Target, the flagellar protein FlgN from Pontibacter: MENLVEYLDESLVPLEEKTKTYLDVEHNIRLLEVELLSLQSIRPDFSPDSQDAEQSASAGNLSRKLNDKEKRLAELVEYYKALRQEVINMLPETNRLFELNLGYGPSMVGYFTIDPETHQPLPEPVLRIVH

Starting minibinder: SFPEHKRKIEEILRELERLVRSDEEEMRIYEPLAERVIAMMEKIEGGEKVSREDIEEFMEAYYEAIARLGPDIEAGYLIFRLFRAVEDMLEENQ

This is the structural model for those sequences.
């Protein structure tokens, strides 16, 4: 019994590793979003009536900071989408949860086309990760 | 140019609508945001200036959308892209 369980867990190691990377990228995206919202809150008013020379120079420097972080966000979001698809492709079957060791206690991952509670088709398939 | 800004903004709005159209509550958040953006684009097309009130109403709809829809990573990213596209449009056309 123990050997069968260990074998099954080892066969899921690539899925575990990919899922960990996926969640790490998600975390980095959320951190970057907080950063970007903070920069927006200090951005000069873009109302037409506030376009003096000092505001324009300060807005230009802040806009360059936003553009750099914007590029990083776009890169992370594209990577996140690719990782999600890889996780989906690595799952042995749909509409079932698989237990993974993600380093924080029991976690479950599954890709669903049917709502497991209502047994009705979902409008769109969903990747679920449960902690 | 304004036509390029309009095209980019319309594409972002279509992508965001696709993500939220199956949920009535999310559509109620999306619709005011889209309406404010379209109204500003129509003013620019007609040669009118976008007023402070137009911008304030957009900002209110934007913050509501980021708070309510932004927890979905893709929706949050599209809402942020929409804000930047509107900002770029206003900087070039005011």
């Amino acid at each position: 019994m123990e050997n069968l369980v260990e074998y099954l867990d080892e066969s899921l190691v690539p899925l575990e590793e990919k899922t960990k990377t996926y969640l790490d990228v998600e975390h980095n995206i959320r951190l970057l979003e907080v950063e970007l919202l903070s920069l927006q809150s200090i951005r000069p008013d873009f109302s037409p009536d506030s376009q003096d020379a000092e505001q324009s120079a300060s807005a230009g420097n802040l806009s360059r900071k936003l553009n750099d972080k914007e590029k990083r966000l776009a890169e992370l979001v594209e990577y996140y989408k690719a990782l999600r698809q890889e996780v989906i492709n690595m799952l042995p079957e749909t509409n079932r949860l698989f237990e993974l060791n993600l380093g924080y206690g029991p976690s479950m991952v599954g890709y669903f086309t049917i709502d497991p509670e209502t047994h009705q088709p979902l409008p769109e398939p969903v990747l679920r990760i449960v902690h | 140019s304004f036509p390029e800004h309009k095209r980019k903004i319309e594409e972002i709005l279509r992508e965001l609508e696709r993500l939220v159209r199956s949920d009535e509550e999310e559509m109620r958040i999306y619709e005011p945001l889209a309406e404010r953006v379209i109204a500003m684009m129509e003013k620019i097309e007609g040669g009118e200036k976008v007023s402070r009130e137009d911008i304030e109403e957009f900002m209110e709809a934007y913050y509501e959308a980021i708070a309510r829809l932004g927890p979905d990573i893709e929706a949050g990213y599209l809402i942020f892209r929409l804000f930047r596209a509107v900002e770029d449009m206003l900087e070039e056309n005011q």

The site ran along the target's helices, from E26 and R30 past Q40 to E70 and K81, and included loop residues R43 and F46. The binder met it mainly through helices 3 and 4. All structures here are models, and every change in binding is a prediction rather than a measurement.

## Trial 1

Y62M, I66T, I73L and F83V together ranked far worse than the start. Binder Y62 had hydrogen-bonded to target Q40, which methionine is poorly suited to do. I73 had nestled among target E26, I29, R30 and Y80, F83 had covered Q40 and F46, and I66 had grazed L37. No reliable pose emerged to separate the effects.

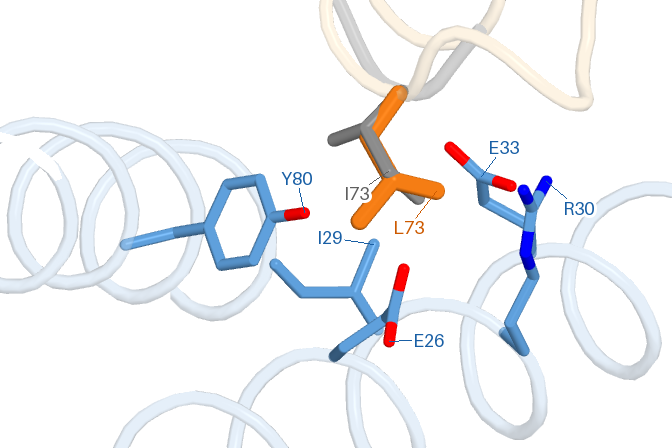
I73L beside target E26, I29, R30 and Y80, with the old side chain gray, the new one orange and target residues blue. Here and below, any dashes link polar atoms that lie close in one sampled model; some don't hold up in repeat predictions, and the text doesn't count them.

## Trial 2

I55L, I73A, F83W and R84N were predicted to be very harmful. The variant could not be placed confidently. Alanine probably underfilled the space around binder I73, and asparagine could not keep binder R84's salt bridge to target E70. The other substitutions reshaped side chains touching target F46.

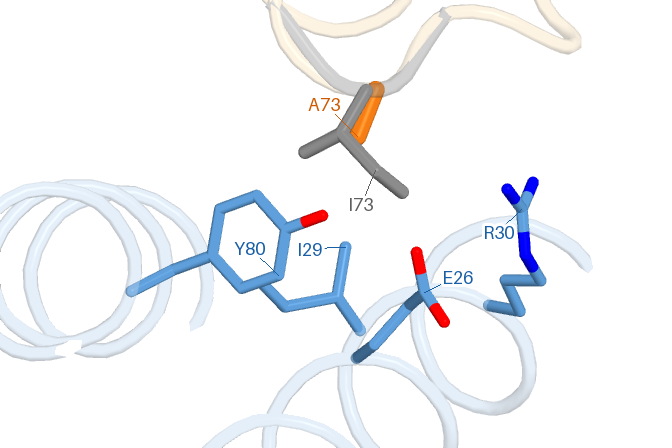
I73A laid onto the earlier pose, beside target E26, I29, R30 and Y80.

## Trial 3

With S22V, Y62Q, Y77L and F80Y, predicted affinity decreased sharply. Binder Y77 had lain across target L73, A74 and V77, a nonpolar patch that leucine may cover less well. Binder F80 had touched target L36, Q40 and E70, while loop residue S22 only brushed P123. The new pose was too uncertain to interpret.

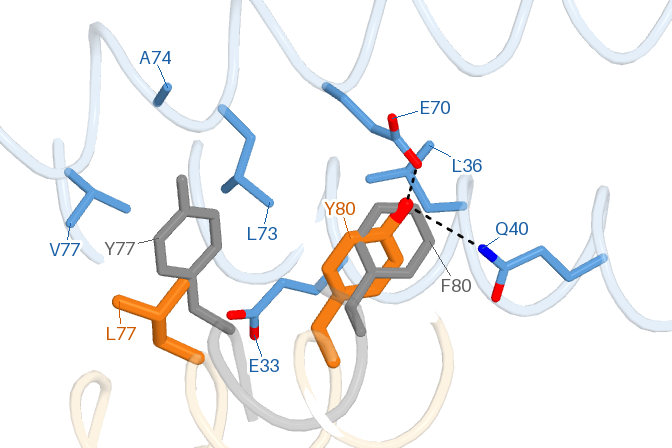
F80Y and Y77L near target L36, Q40, E70, L73 and V77.

## Trial 4

E74S, Y77L, F80Y and E87Q were far inferior by the score. Binder E74 had rested against target K81, and E87 had formed a salt bridge with R43; both lost their charge. No dependable pose resulted. The substitutions shared with trial 3 were suspects, though neither was tested alone.

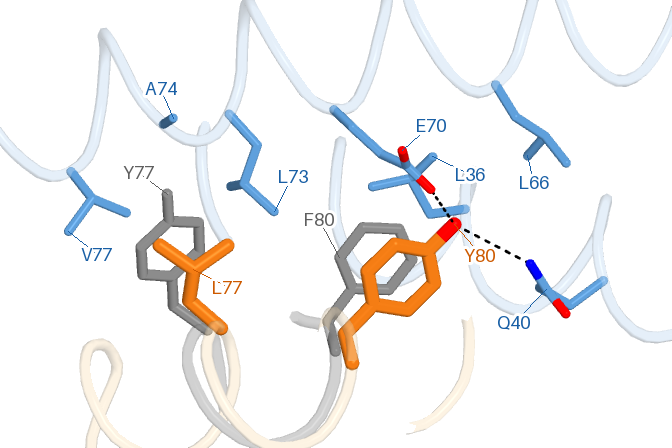
F80Y and Y77L near target L36, Q40, L66, E70 and A74.

## Trial 5

S22A, Y77F, F80Q and F83Y were predicted to be harmless, leaving the incumbent in place. Binder F77 still covered the nonpolar patch, suggesting that the hydroxyl was dispensable. Binder Q80 made only glancing contacts, A22 still brushed target P123, and Y83 stayed on Q40 and F46. Gains and losses may have cancelled.

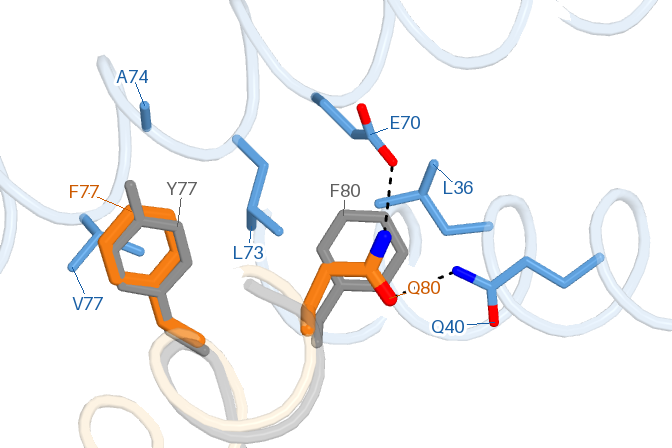
Y77F and F80Q near target Q40, E70, L73, A74 and V77.

## Trial 6

R52M with Q94N left predicted affinity about unchanged, and neither was kept. Binder R52 had grazed target D49, and terminal Q94 had touched P48. Neither replacement held a lasting contact, so these peripheral interactions seemed to matter little.

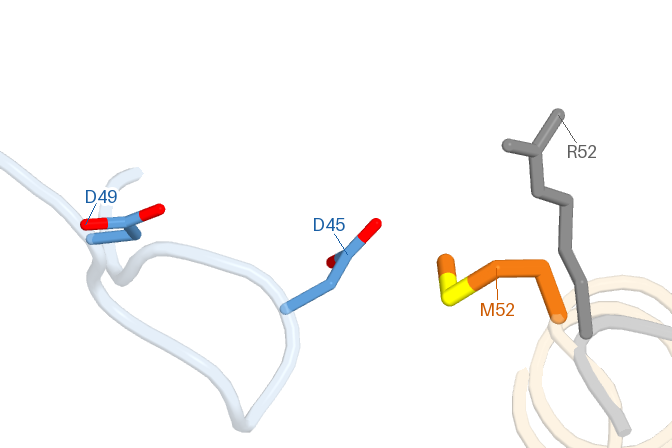
R52M near target D45 and D49.

## Trial 7

For Y77V and F80R, the predicted effect was strongly negative. Valine removed the ring spanning the target's nonpolar patch and is a poor helix former, while arginine brought charge to a position that had touched target L36. Either could explain the lack of a credible pose.

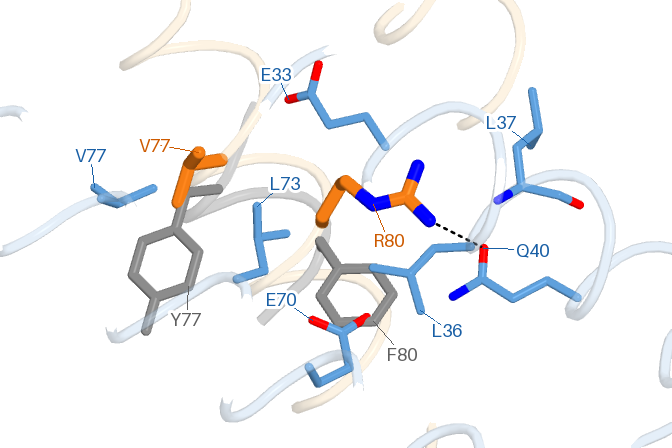
F80R and Y77V near target E33, L36, L37, L73 and V77.

## Trial 8

F83Y with Q94N ranked better and became the incumbent. Binder Y83 lay on target Q40 and F46 as phenylalanine had, and N94 let go of P48. Trial 6 points toward the tyrosine as the helpful change, perhaps because a hydroxyl suits this partly polar surface. However, it brought no net gain in trial 5, and its contacts did not explain the improvement.

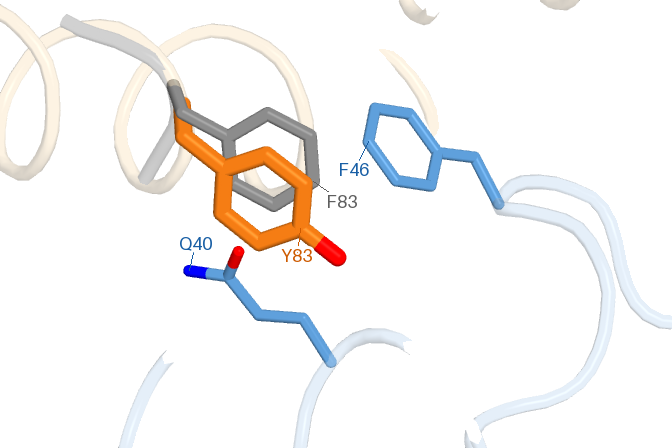
F83Y beside target Q40 and F46.

## Trial 9

G76Y and R84N decreased predicted affinity greatly. In helix 4, G76 had scarcely reached target E33, whereas tyrosine pressed against it and hydrogen-bonded to its backbone. Binder N84 hydrogen-bonded to target E70 but lost arginine's salt bridge there and its hydrogen bond to N67. Binder F80 traded target E33 and L37 for E70, and R52 lost a salt bridge to D45. The added contacts apparently did not offset these losses.

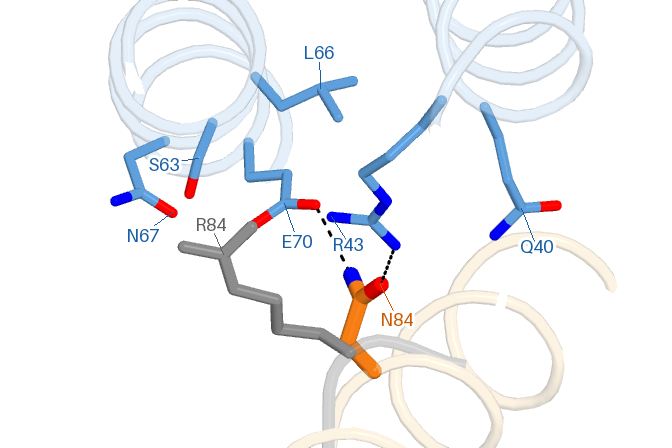
R84N near target R43, N67 and E70.

## Trial 10

I73Y with E87Q was inferior to the incumbent by the score. Binder Y73 left target E26, I29 and R30 to lie against V77, Y80 and K81, perhaps too bulky for isoleucine's place. Binder Q87 still touched target R43 and F46, but its salt bridge to R43 became a hydrogen bond. The R52 bridge to target D45 was also lost.

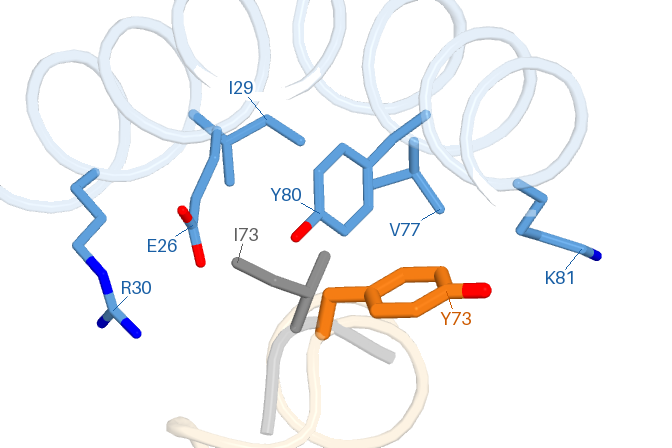
I73Y among target E26, I29, R30, V77, Y80 and K81.

## Trial 11

Y62N, Y77W, Y83F and E91N ranked much worse. In helix 3, N62 lost tyrosine's contact with target L37 and its hydrogen bond to Q40. Binder F83 kept target F46 but also lost Q40, and N91 gave up a salt bridge to R43. W77 still covered the nonpolar patch, so the losses around target Q40 and R43 seem likelier causes.

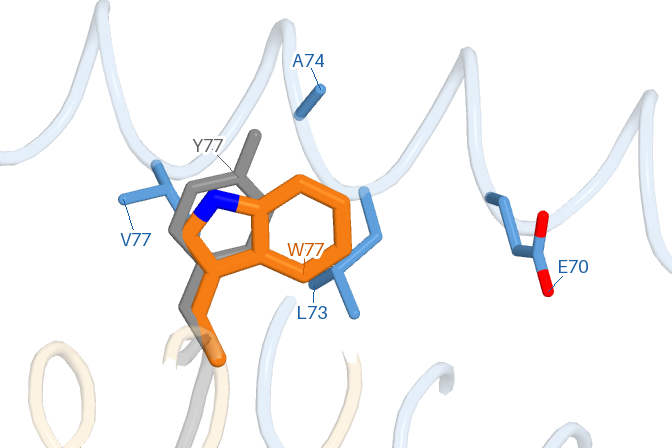
Y77W beside target E70, L73, A74 and V77.

## Trial 12

The predicted effect of F58L and Y83E was heavily negative. Both binder rings had rested on target F46, and without them no trustworthy pose was found. Glutamate was probably a poor partner for that aromatic side chain, despite R43 nearby.

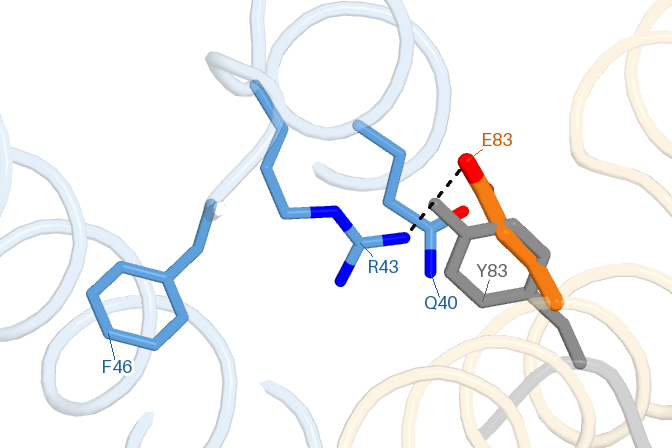
Y83E near target Q40, R43 and F46.

## Trial 13

K49R, M59K, E74D and F80L were predicted to be helpful, and all passed into the new incumbent. Binder L80 kept target E33 and L37 while releasing L36 and L73. D74 retained the salt bridge to target R84 but lost the one to K81. K59 lay on target F46 as methionine had, presumably through its hydrocarbon stem, and position 49 stayed off the interface. These contacts did not explain the gain, and no substitution could be credited alone.

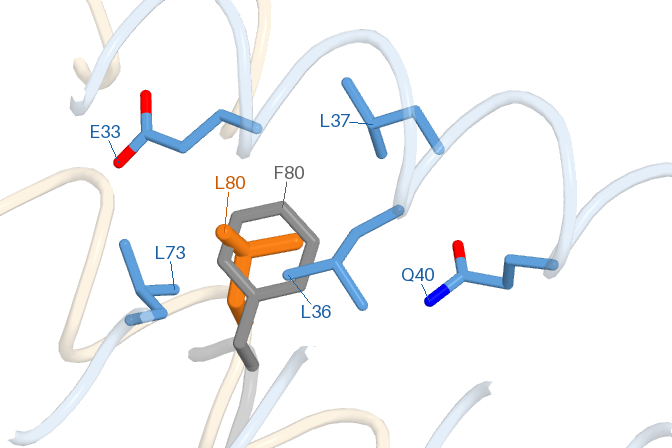
F80L near target E33, L36, L37 and L73.

## Trial 14

K59R, P71T, I73T and L90F ranked far below the incumbent. The backbone of binder P71 had hydrogen-bonded to target R30, and threonine may have loosened that loop. T73 offered less nonpolar surface than isoleucine, and the other substitutions enlarged side chains touching target F46. The pose was unresolved.

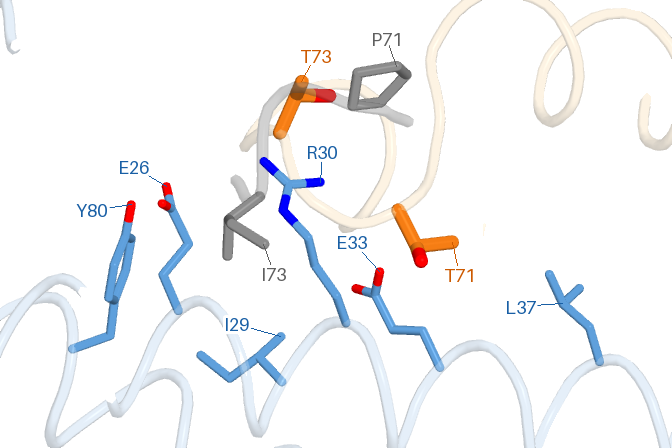
I73T and P71T laid onto the earlier pose, near target E26, I29, R30 and Y80.

## Trial 15

Predicted affinity fell steeply with R18K, K59F, I73D and E91W. Aspartate put a negative charge where isoleucine had touched target I29 and E26, a plausible mismatch. Binder R18 had formed a salt bridge with target E124, K59 had touched F46, and E91 had only skimmed R43. No convincing pose showed what survived.

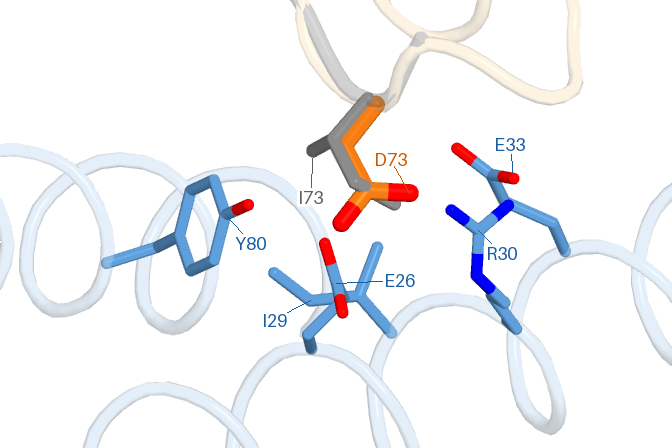
I73D laid onto the earlier pose, near target E26, I29, R30 and Y80.

## Trial 16

E35D and E91K ranked about level with the incumbent and were not kept. Binder position 35, in helix 2, stayed clear of the target. K91 brought a like charge near target R43 at little apparent cost, suggesting a tolerant edge position.

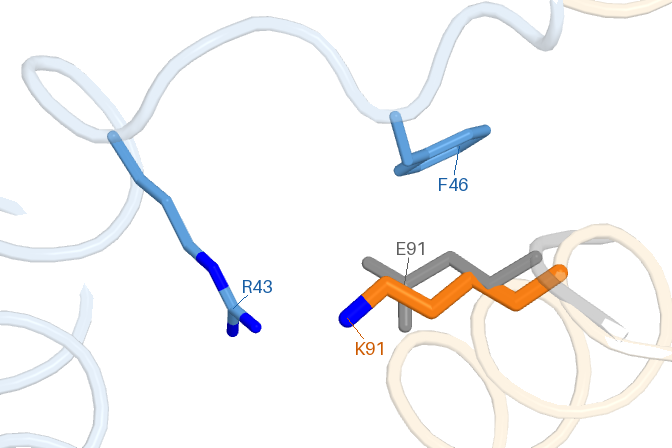
E91K near target R43 and F46.

## The resulting design

The best design came from trial 13 and carried K49R, M59K, E74D, F80L, F83Y and Q94N. It ranked far better than the start, with a confidently modelled interface.

Its sequence: SFPEHKRKIEEILRELERLVRSDEEEMRIYEPLAERVIAMMEKIEGGERVSREDIEEFKEAYYEAIARLGPDIDAGYLILRLYRAVEDMLEENN

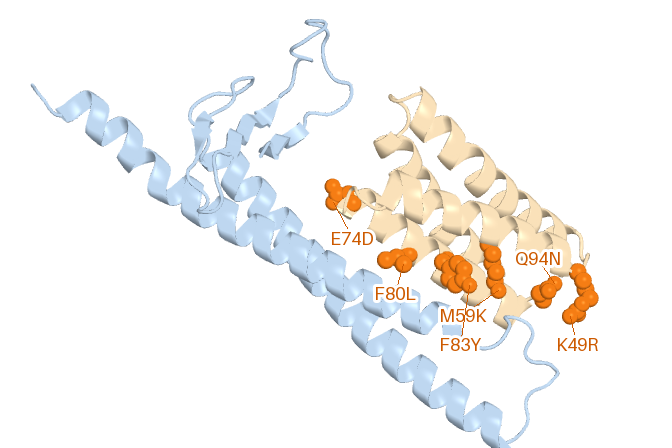
The final complex, with the target pale blue, the binder pale orange and side chains changed from the start as orange spheres.

## What the predictions favor

Substitutions were always grouped, so these preferences are inferences. In helix 4, the predictions favor isoleucine at 73 against target I29 and Y80, and a ring at 77 over target L73, A74 and V77. Binder position 80 did not need a ring, with leucine against target L37 in the best design. Target Q40 was best served by binder tyrosines at 62 and 83, and target F46 by Y83 with the hydrocarbon surfaces of I55, K59 and L90.

Complementary charges completed the modelled interface: binder R84 with target E70, E87 with R43, D74 with target R84, and R18 with E124. The predictions argue against replacing binder I73 or Y62, putting aliphatic residues at 77, losing the ring at 83, or neutralizing 84 or 87. Binder positions 35, 52, 91 and 94 appeared more forgiving.